# An antibody against the N-terminal domain of a bacterial methyltransferase

Our target was a bacterial protein annotated as containing a release factor glutamine methyltransferase N-terminal domain. The site consisted of helical stretches bearing hydrophobic side chains and an acidic loop between them.

The target sequence, possibly one domain of the protein: MEPIARTIQLLATRITSEGFGDDSLDLLVIAHAARDLHVNEILVQVMVDDHEPEVARERAFAVVARTICAASDRHRTLEEPVERPLVTAC

The starting antibody Fv: VH: EVQLVQSGAEVKKPGSSVKVSCKASGGSFNNFAHSWVRQAPGQGLEWMGGILLILDLINYAQKFQGRVTITADESTSTAYMELSSLRSEDTAVYYCARSVSWTYALDIWGQGTLVTVSS VL: NFMLTQPHSVSESPGKTVTISCTRSSGDISKGYVYWYQQRPGSAPTTVIYRNTNRPSGVPDRFSGSIDSSSNSASLTISGLKTEDEADYYCQSSDRSSPYAVFGGGTKLTVL

Structure prediction before any mutation:
């Protein structure tokens, strides 16, 4: 599992159960990956800004995370066949 | 240059509905929140609700919940606000406004649409 | 839910400085962004401050915004007042836990 995919999975689990906490470093890593994939900058800005409403941040994170994971799965399919869990953030 | 152009003034009877349109030019329509803000004569600004299609978010101010419906047509870059069960207190100028984020920075405002509710 | 309270009116002479306050009734003003809008008579509002302190392109640097967490308030400061600054000014913010936008009641600025 790529390090970014692991970060996304851990963060998605925590956000789902507890909401956003002090996740600034993890969100910056995800934001960098998202920008490299040319994800819509509005989504990235909403996701990383702790002044934005939490529901907006959660939805922005979900879209960003799904996009990164889709790009990672395309590359992974060529290298590592892995059995996916029933609950997938990535 | 980005512009928001609203539909023309309307005169309505109490109990009827009004639907105001807001056509955006320039930029990607889906990337911006479109809010509706009204201003009764001599009164301040009052947020009614907004829509941000890229996040699949629609929210209404509690005061208008049940009477307001906000929609958008991305193929025409047009947002709509419909207010039902009109009363004389609904006489106001209705503005659409665009922001970079759902609840922040209304950086572009439409010209306003006067809705007059009288018998 | 919260309210934003502004003075109803302020006045000051050309060339002087005025400060318009915006006090949040409950919750923490620093946990959301504050925006300021200028509305001249008969016109749509325009944004003069976004995200607490930033000026959009074309807004003079004599307009400034600030946050005071101890008084749970935001302020719009206009220095070097000009007669063209005579307008209504509105603050706006949101509740971090919900996506609602809340406007202050507005402040009429008269430049005498």
């Amino acid at each position: 599992m790529e390090p970014i995919a692991r970060t996304i999975q851990l963060l998605a689990t925590r956000i789902t159960s507890e909401g956003f906490g002090d996740d600034s470093l993890d969100l910056l890593v995800i934001a960098h990956a998202a920008r490299d994939l040319h994800v819509n900058e509005i989504l990235v800005q909403v996701m990383v800004d702790d002044h934005e409403p939490e529901v907006a941040r959660e939805r922005a994170f979900a879209v960003v995370a799904r996009t990164i994971c889709a790009a990672s799965d395309r590359h992974r399919t060529l290298e590592e066949p892995v059995e996916r869990p029933l609950v997938t953030a990535c | 240059e980005v512009q928001l152009v609203q539909s023309g003034a309307e005169v309505k009877k109490p109990g009827s509905s009004v639907k105001v349109s807001c056509k955006a030019s320039g930029g990607s329509f889906n990337n911006f929140a479109h809010s509706w803000v009204r201003q009764a004569p001599g009164q301040g600004l009052e947020w009614m609700g907004g829509i941000l299609l890229i996040l699949d978010l629609i929210n209404y101010a509690q005061k208008f919940q049940g009477r307001v419906t906000i929609t958008a047509d991305e193929s025409t870059s047009t947002a709509y606000m419909e207010l039902s069960s009109l009363r004389s207190e609904d006489t106001a100028v209705y503005y659409c406004a665009r922001s970079v984020s759902w609840t922040y920075a209304l950086d572009i405002w439409g010209q306003g649409t006067l809705v007059t509710v009288s018998s | 839910n919260f309210m934003l309270t502004q003075p109803h009116s302020v006045s000051e002479s050309p060339g002087k400085t005025v400060t318009i306050s915006c006090t949040r009734s409950s919750g923490d003003i620093s946990k959301g962004y504050v925006y300021w809008y200028q509305q001249r008579p008969g016109s749509a509002p325009t944004t003069v401050i976004y995200r607490n302190t930033n000026r959009p392109s074309g807004v003079p640097d004599r307009f400034s915004g600030s946050i005071d967490s101890s008084s749970n308030s935001a302020s719009l400061t206009i220095s070097g007042l000009k007669t063209e600054d005579e307008a209504d000014y509105y603050c706006q913010s949101s509740d971090r836990s919900s996506p609602y936008a809340v406007f202050g009641g507005g402040t009429k600025l008269t430049v005498l």

All the structures and binding outcomes we will discuss came from computation, and none was measured. Antibody residues carry HC for the heavy chain or LC for the light chain, numbered sequentially along each, while unprefixed residues belong to the target.

## The helices and the acidic loop

We began with HC N31Y/L55I/T103F. HC Asn31 had hydrogen-bonded to Asn40, HC Leu55 had nestled among Leu43, Ala56, Arg59 and Ala60, and HC Thr103 had rested on Pro53. The mutant was predicted to be damaging relative to the start, our initial baseline. It could not be placed reliably on the target, leaving the cause unclear.

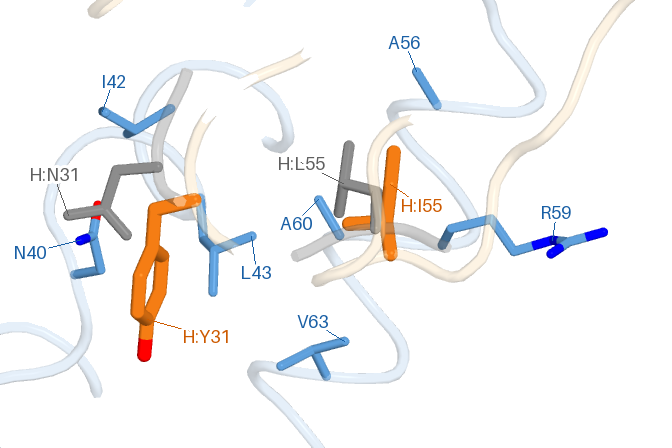
HC L55I and N31Y are shown near Asn40, Ile42, Leu43 and Arg59, with old side chains gray, new ones orange and target residues blue. These views use one predicted model apiece and draw its polar contacts as dashes; the text goes by what most predictions agree on, which may be fewer bonds.

LC Y33S/R96H changed a tyrosine that hydrogen-bonded to Asp49 and an arginine that bonded to the backbones of Asp50 and Glu54. By the model, this mutant was less likely to bind. No dependable complex emerged, though shorter side chains may have struggled to reach the loop.

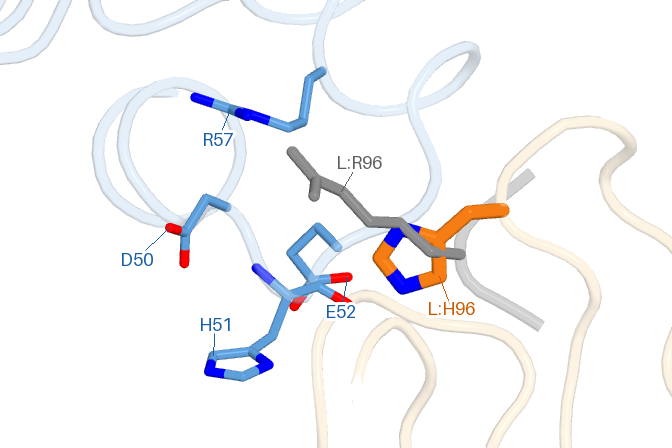
LC R96H is shown with Asp50, His51, Glu52 and Arg57.

HC L55Y/Y104Q replaced the leucine against the helices and a tyrosine lying on Glu52. The pair was computed to be unfavorable. Its position was uncertain, so crowding by the new ring was only a possibility.

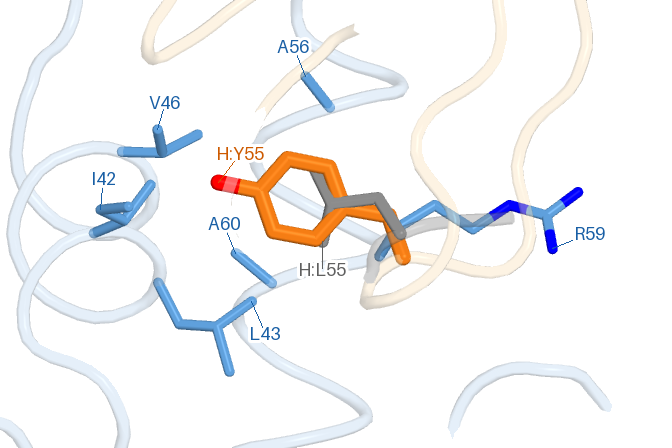
HC L55Y appears among Leu43, Val46, Ala56 and Arg59.

Next came HC S101T with LC R96K/S97R. HC Ser101 had hydrogen-bonded to Glu52, LC Arg96 had sat near the similarly charged Arg57, and LC Ser97 had no steady partner. This mutant was predicted to be advantageous and became the baseline. HC Thr101 kept its bond and also reached Val46, while LC Lys96 kept the backbone bonds without the close approach to Arg57. LC Arg97 found no lasting contact. Added packing and reduced repulsion plausibly outweighed the light chain's lost hydrogen bonds to Asp49 and His51.

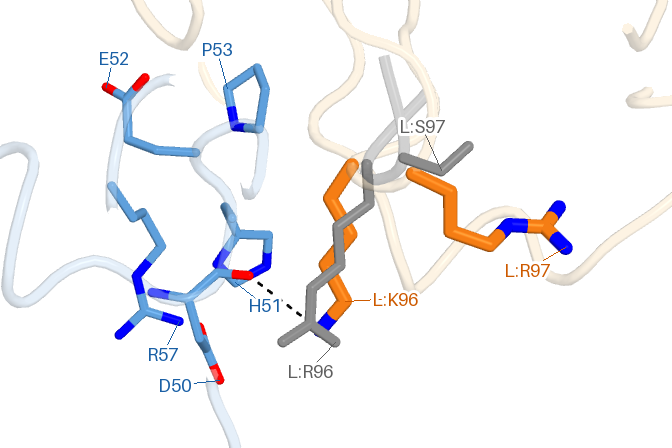
LC R96K/S97R is drawn with Asp50, His51, Pro53 and Arg57.

## Around Ile42 and Glu52

HC I54L/A105P altered an isoleucine touching Asn40 and Leu43, plus an alanine without regular target contact. The result was computed to be favorable, and both substitutions were carried forward. HC Leu54 now lay against Ile42 and Leu43, perhaps a better hydrophobic match. HC Pro105 stayed off the target but may have stiffened its own loop.

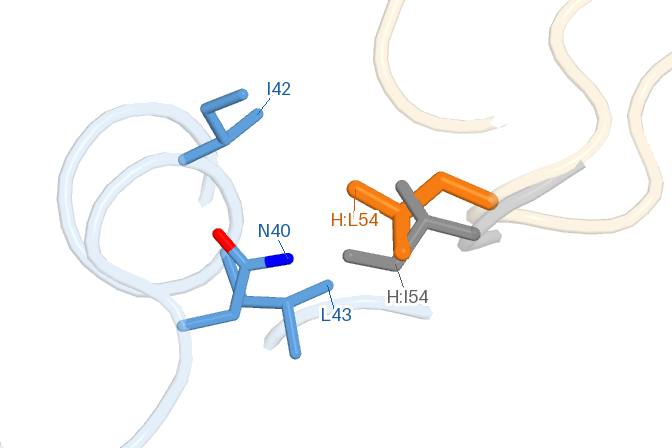
HC I54L is shown beside Asn40, Ile42 and Leu43.

HC N31Y with LC S30T/Y33L changed the partner of Asn40, a serine grazing His51 and a tyrosine resting on that histidine. The model made this mutant far less likely to bind. HC Tyr31 touched Ile42 without bonding to Asn40, and LC Leu33 still met His51. Heavy-chain hydrogen bonds to Asp49 and Gln45 also vanished, suggesting that packing could not replace the polar contacts.

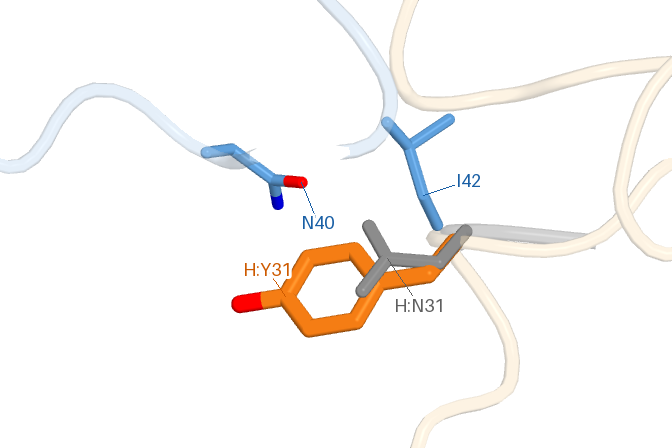
HC N31Y appears with Asn40 and Ile42.

In HC L52F/W102H, the old leucine had no stable contact and the tryptophan leaned on Pro53. This pair was predicted to be advantageous and joined the baseline. HC Phe52 reached Ile42, while HC His102 kept Pro53 and hydrogen-bonded to Glu52, which HC Thr103 ceased to do. HC Leu55 also gained Val46. Either the hydrophobic coverage or the smaller polar ring could have been responsible.

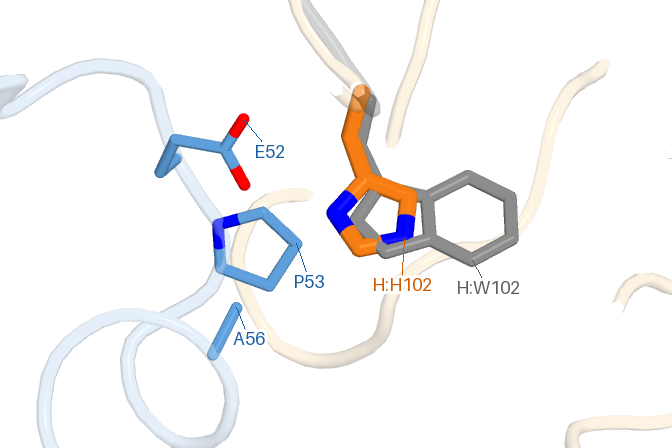
HC W102H is drawn with Glu52, Pro53 and Ala56.

HC Y104G with LC S98I removed a tyrosine now bonded to Gln45 and a serine brushing Pro53. The combination was computed to be unfavorable. Neither replacement engaged the target, and HC Phe52 lost Ile42, although other residues picked it up. Glycine may have loosened the heavy-chain loop.

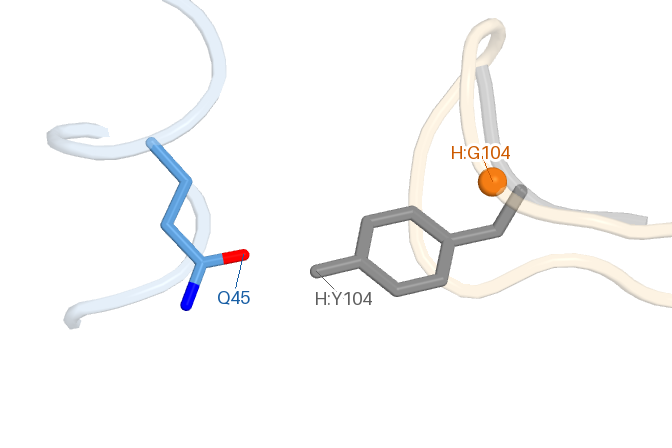
HC Y104G is shown with Gln45.

## The helical face around Ala56 and Arg59

We then came to HC D56Y/L57D with LC P99W. HC Asp56 had made a backbone hydrogen bond to Arg59, HC Leu57 had covered Val55, Ala56 and Arg59, and LC Pro99 had met Pro53. The mutant was predicted to be damaging. HC Asp57 formed a salt bridge with Arg59, as did LC Arg97 with Glu54, but packing on Val55 and Ala56 was lost. Charge pairing apparently did not repay that loss.

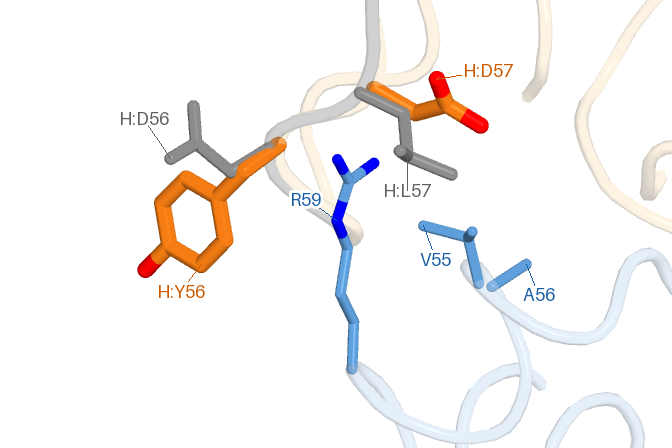
HC D56Y/L57D appears beside Val55, Ala56 and Arg59.

HC L55I with LC K31T changed the leucine on Val46, Ala56 and Ala60 and a lysine skimming His51. It was predicted to be tolerated, with no clear gain, so the baseline stayed. HC Ile55 contacted Ala56, Arg59 and Ala60, suggesting that a similar aliphatic group fitted and that our first mutant had suffered from its other substitutions.

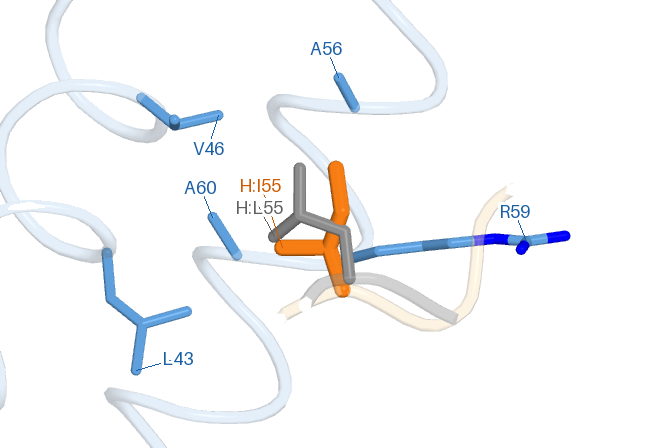
HC L55I is drawn among Val46, Ala56, Arg59 and Ala60.

HC L54F with LC K96Y/P99L replaced the leucine on Ile42 and Leu43, a lysine by now only grazing the acidic loop, and the proline on Pro53. This was computed to be strongly unfavorable. No credible arrangement was found, though excess bulk was a plausible cause.

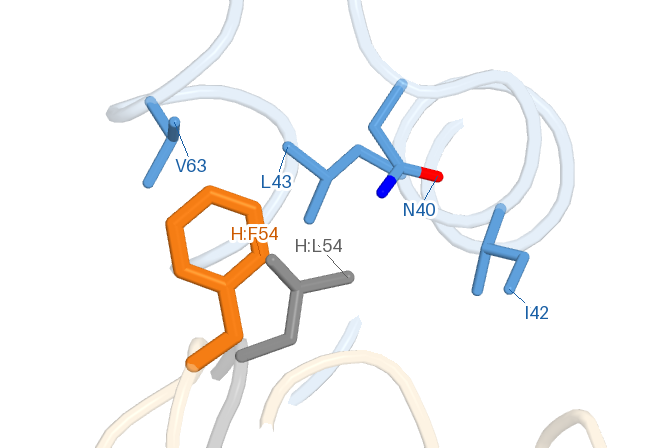
HC L54F is shown with Asn40, Ile42, Leu43 and Val63.

HC L55W with LC Y33L revisited the leucine between the helices and the tyrosine on His51. Binding was much less likely, by the model. The geometry remained unresolved, but alongside the earlier tyrosine, the result hinted that HC position 55 had little room for rings.

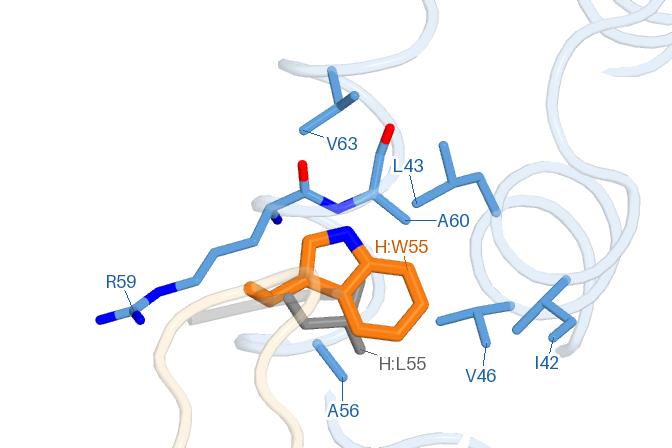
HC L55W appears among Leu43, Val46, Ala56 and Ala60.

## Gln45, Pro53 and Asn40

HC Y104E with LC G32S exchanged the partner of Gln45 and a glycine in glancing contact with His51. The mutant was computed to be about neutral and was not retained. HC Glu104 lost the Gln45 bond, while the light chain gained bonds to His51 and Glu54. The tyrosine thus seemed replaceable, at least with compensation elsewhere.

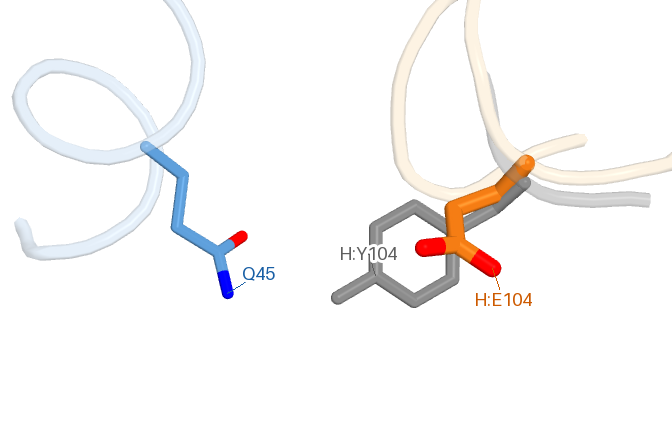
HC Y104E is drawn with Gln45.

HC N31T/L57W altered the asparagine bonded to Asn40 and the leucine over Val55, Ala56 and Arg59. It was predicted to be severely damaging. HC Trp57 kept those neighbors and reached Pro53, which LC Pro99 lost, while HC Thr31 merely brushed Asn40 and Ile42. The missing hydrogen bond, the larger ring or both may have been costly.

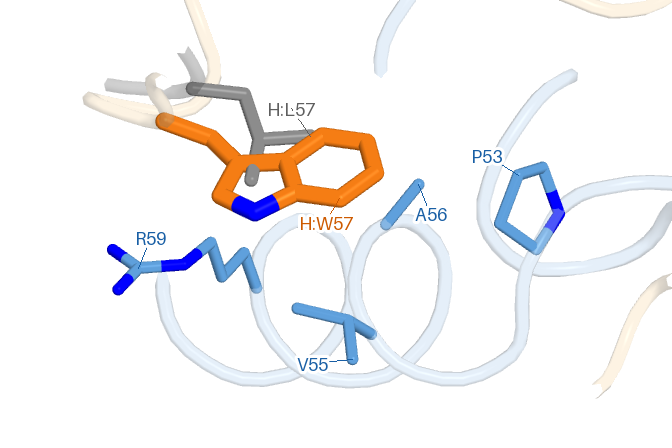
HC L57W is shown with Pro53, Val55, Ala56 and Arg59.

HC H34F with LC P99T changed a histidine lacking steady target contact and the proline against Pro53. The pair was predicted to be tolerated, leaving the baseline in place. Neither new residue held the target, but LC Tyr100 took up Pro53, perhaps standing in for the proline.

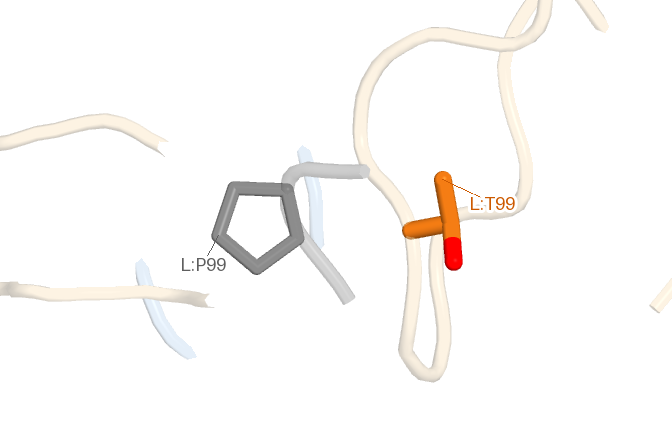
LC P99T is shown with the old binder laid onto the new pose and no target residue near enough to draw.

HC N31V with LC K96F replaced the partner of Asn40 and the lysine beside the acidic loop. The outcome was computed to be highly unfavorable. HC Val31 touched Ile42 and LC Phe96 touched His51, probably poor exchanges for a hydrogen bond and a positive charge near acidic residues.

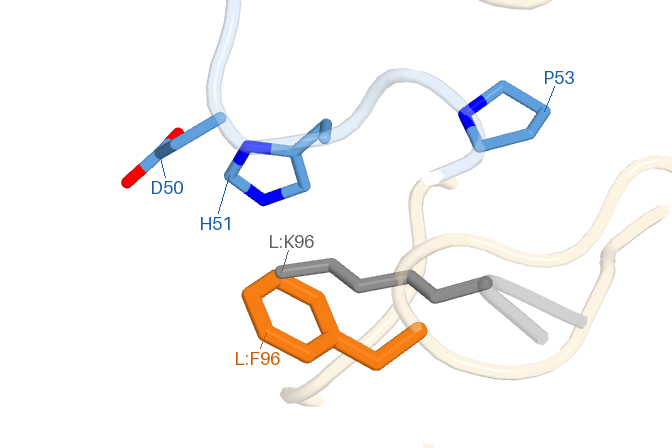
LC K96F appears with Asp50, His51 and Pro53.

HC N31L/L57W again changed the asparagine at Asn40 and the leucine spanning Val55, Ala56 and Arg59. By the model, this mutant was far less likely to bind. It yielded no trustworthy complex, and the two effects could not be separated.

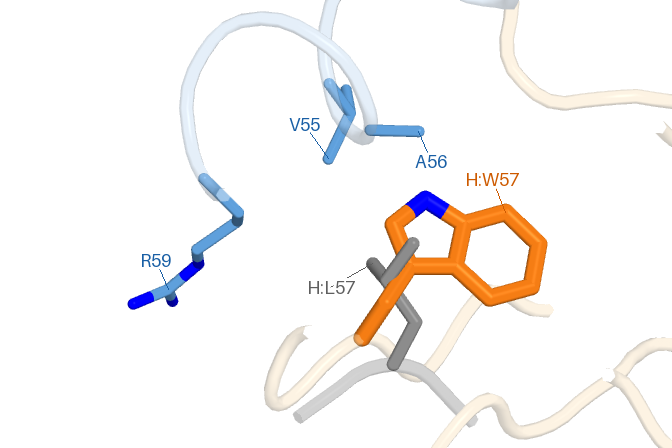
HC L57W is drawn beside Val55, Ala56 and Arg59.

## The whole interface

The best design carried HC L52F/I54L/S101T/W102H/A105P and LC R96K/S97R. It was predicted to be far more likely to bind than the start, with moderate confidence in its interface.

Its sequence: VH: EVQLVQSGAEVKKPGSSVKVSCKASGGSFNNFAHSWVRQAPGQGLEWMGGIFLLLDLINYAQKFQGRVTITADESTSTAYMELSSLRSEDTAVYYCARSVTHTYPLDIWGQGTLVTVSS VL: NFMLTQPHSVSESPGKTVTISCTRSSGDISKGYVYWYQQRPGSAPTTVIYRNTNRPSGVPDRFSGSIDSSSNSASLTISGLKTEDEADYYCQSSDKRSPYAVFGGGTKLTVL

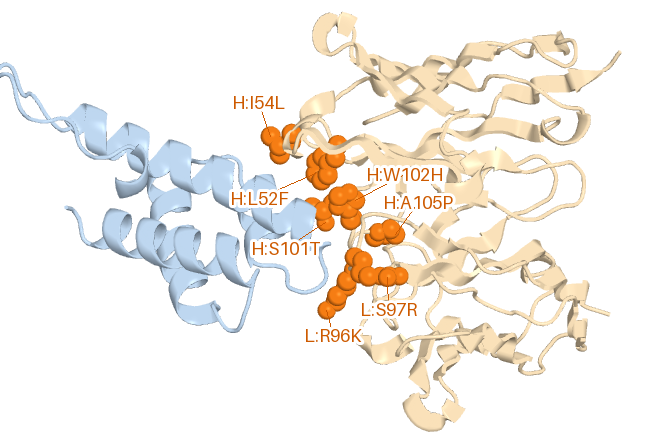
The whole final complex is shown with the target pale blue, the binder pale orange and side chains differing from the start as orange spheres.

So what did this target want? Substitutions always came in groups, so individual preferences remained inferences. On the helices, the predictions favored hydrophobic coverage: HC Phe52 on Ile42 and leucine-sized aliphatic groups at HC positions 54, 55 and 57. On the acidic loop, they favored compact hydrogen-bonding residues, with HC Thr101 and HC His102 at Glu52 and HC Thr103 at Asp49. They also favored keeping HC Asn31 for Asn40, LC Tyr33 on His51 and lysine at LC position 96.

HC position 104 and LC position 99 appeared more forgiving, though not in every combination. The predictions argued against aromatic rings at HC positions 54, 55 and 57 or LC position 96, against trading helical packing for a salt bridge, and against giving up the hydrogen bond to Asn40.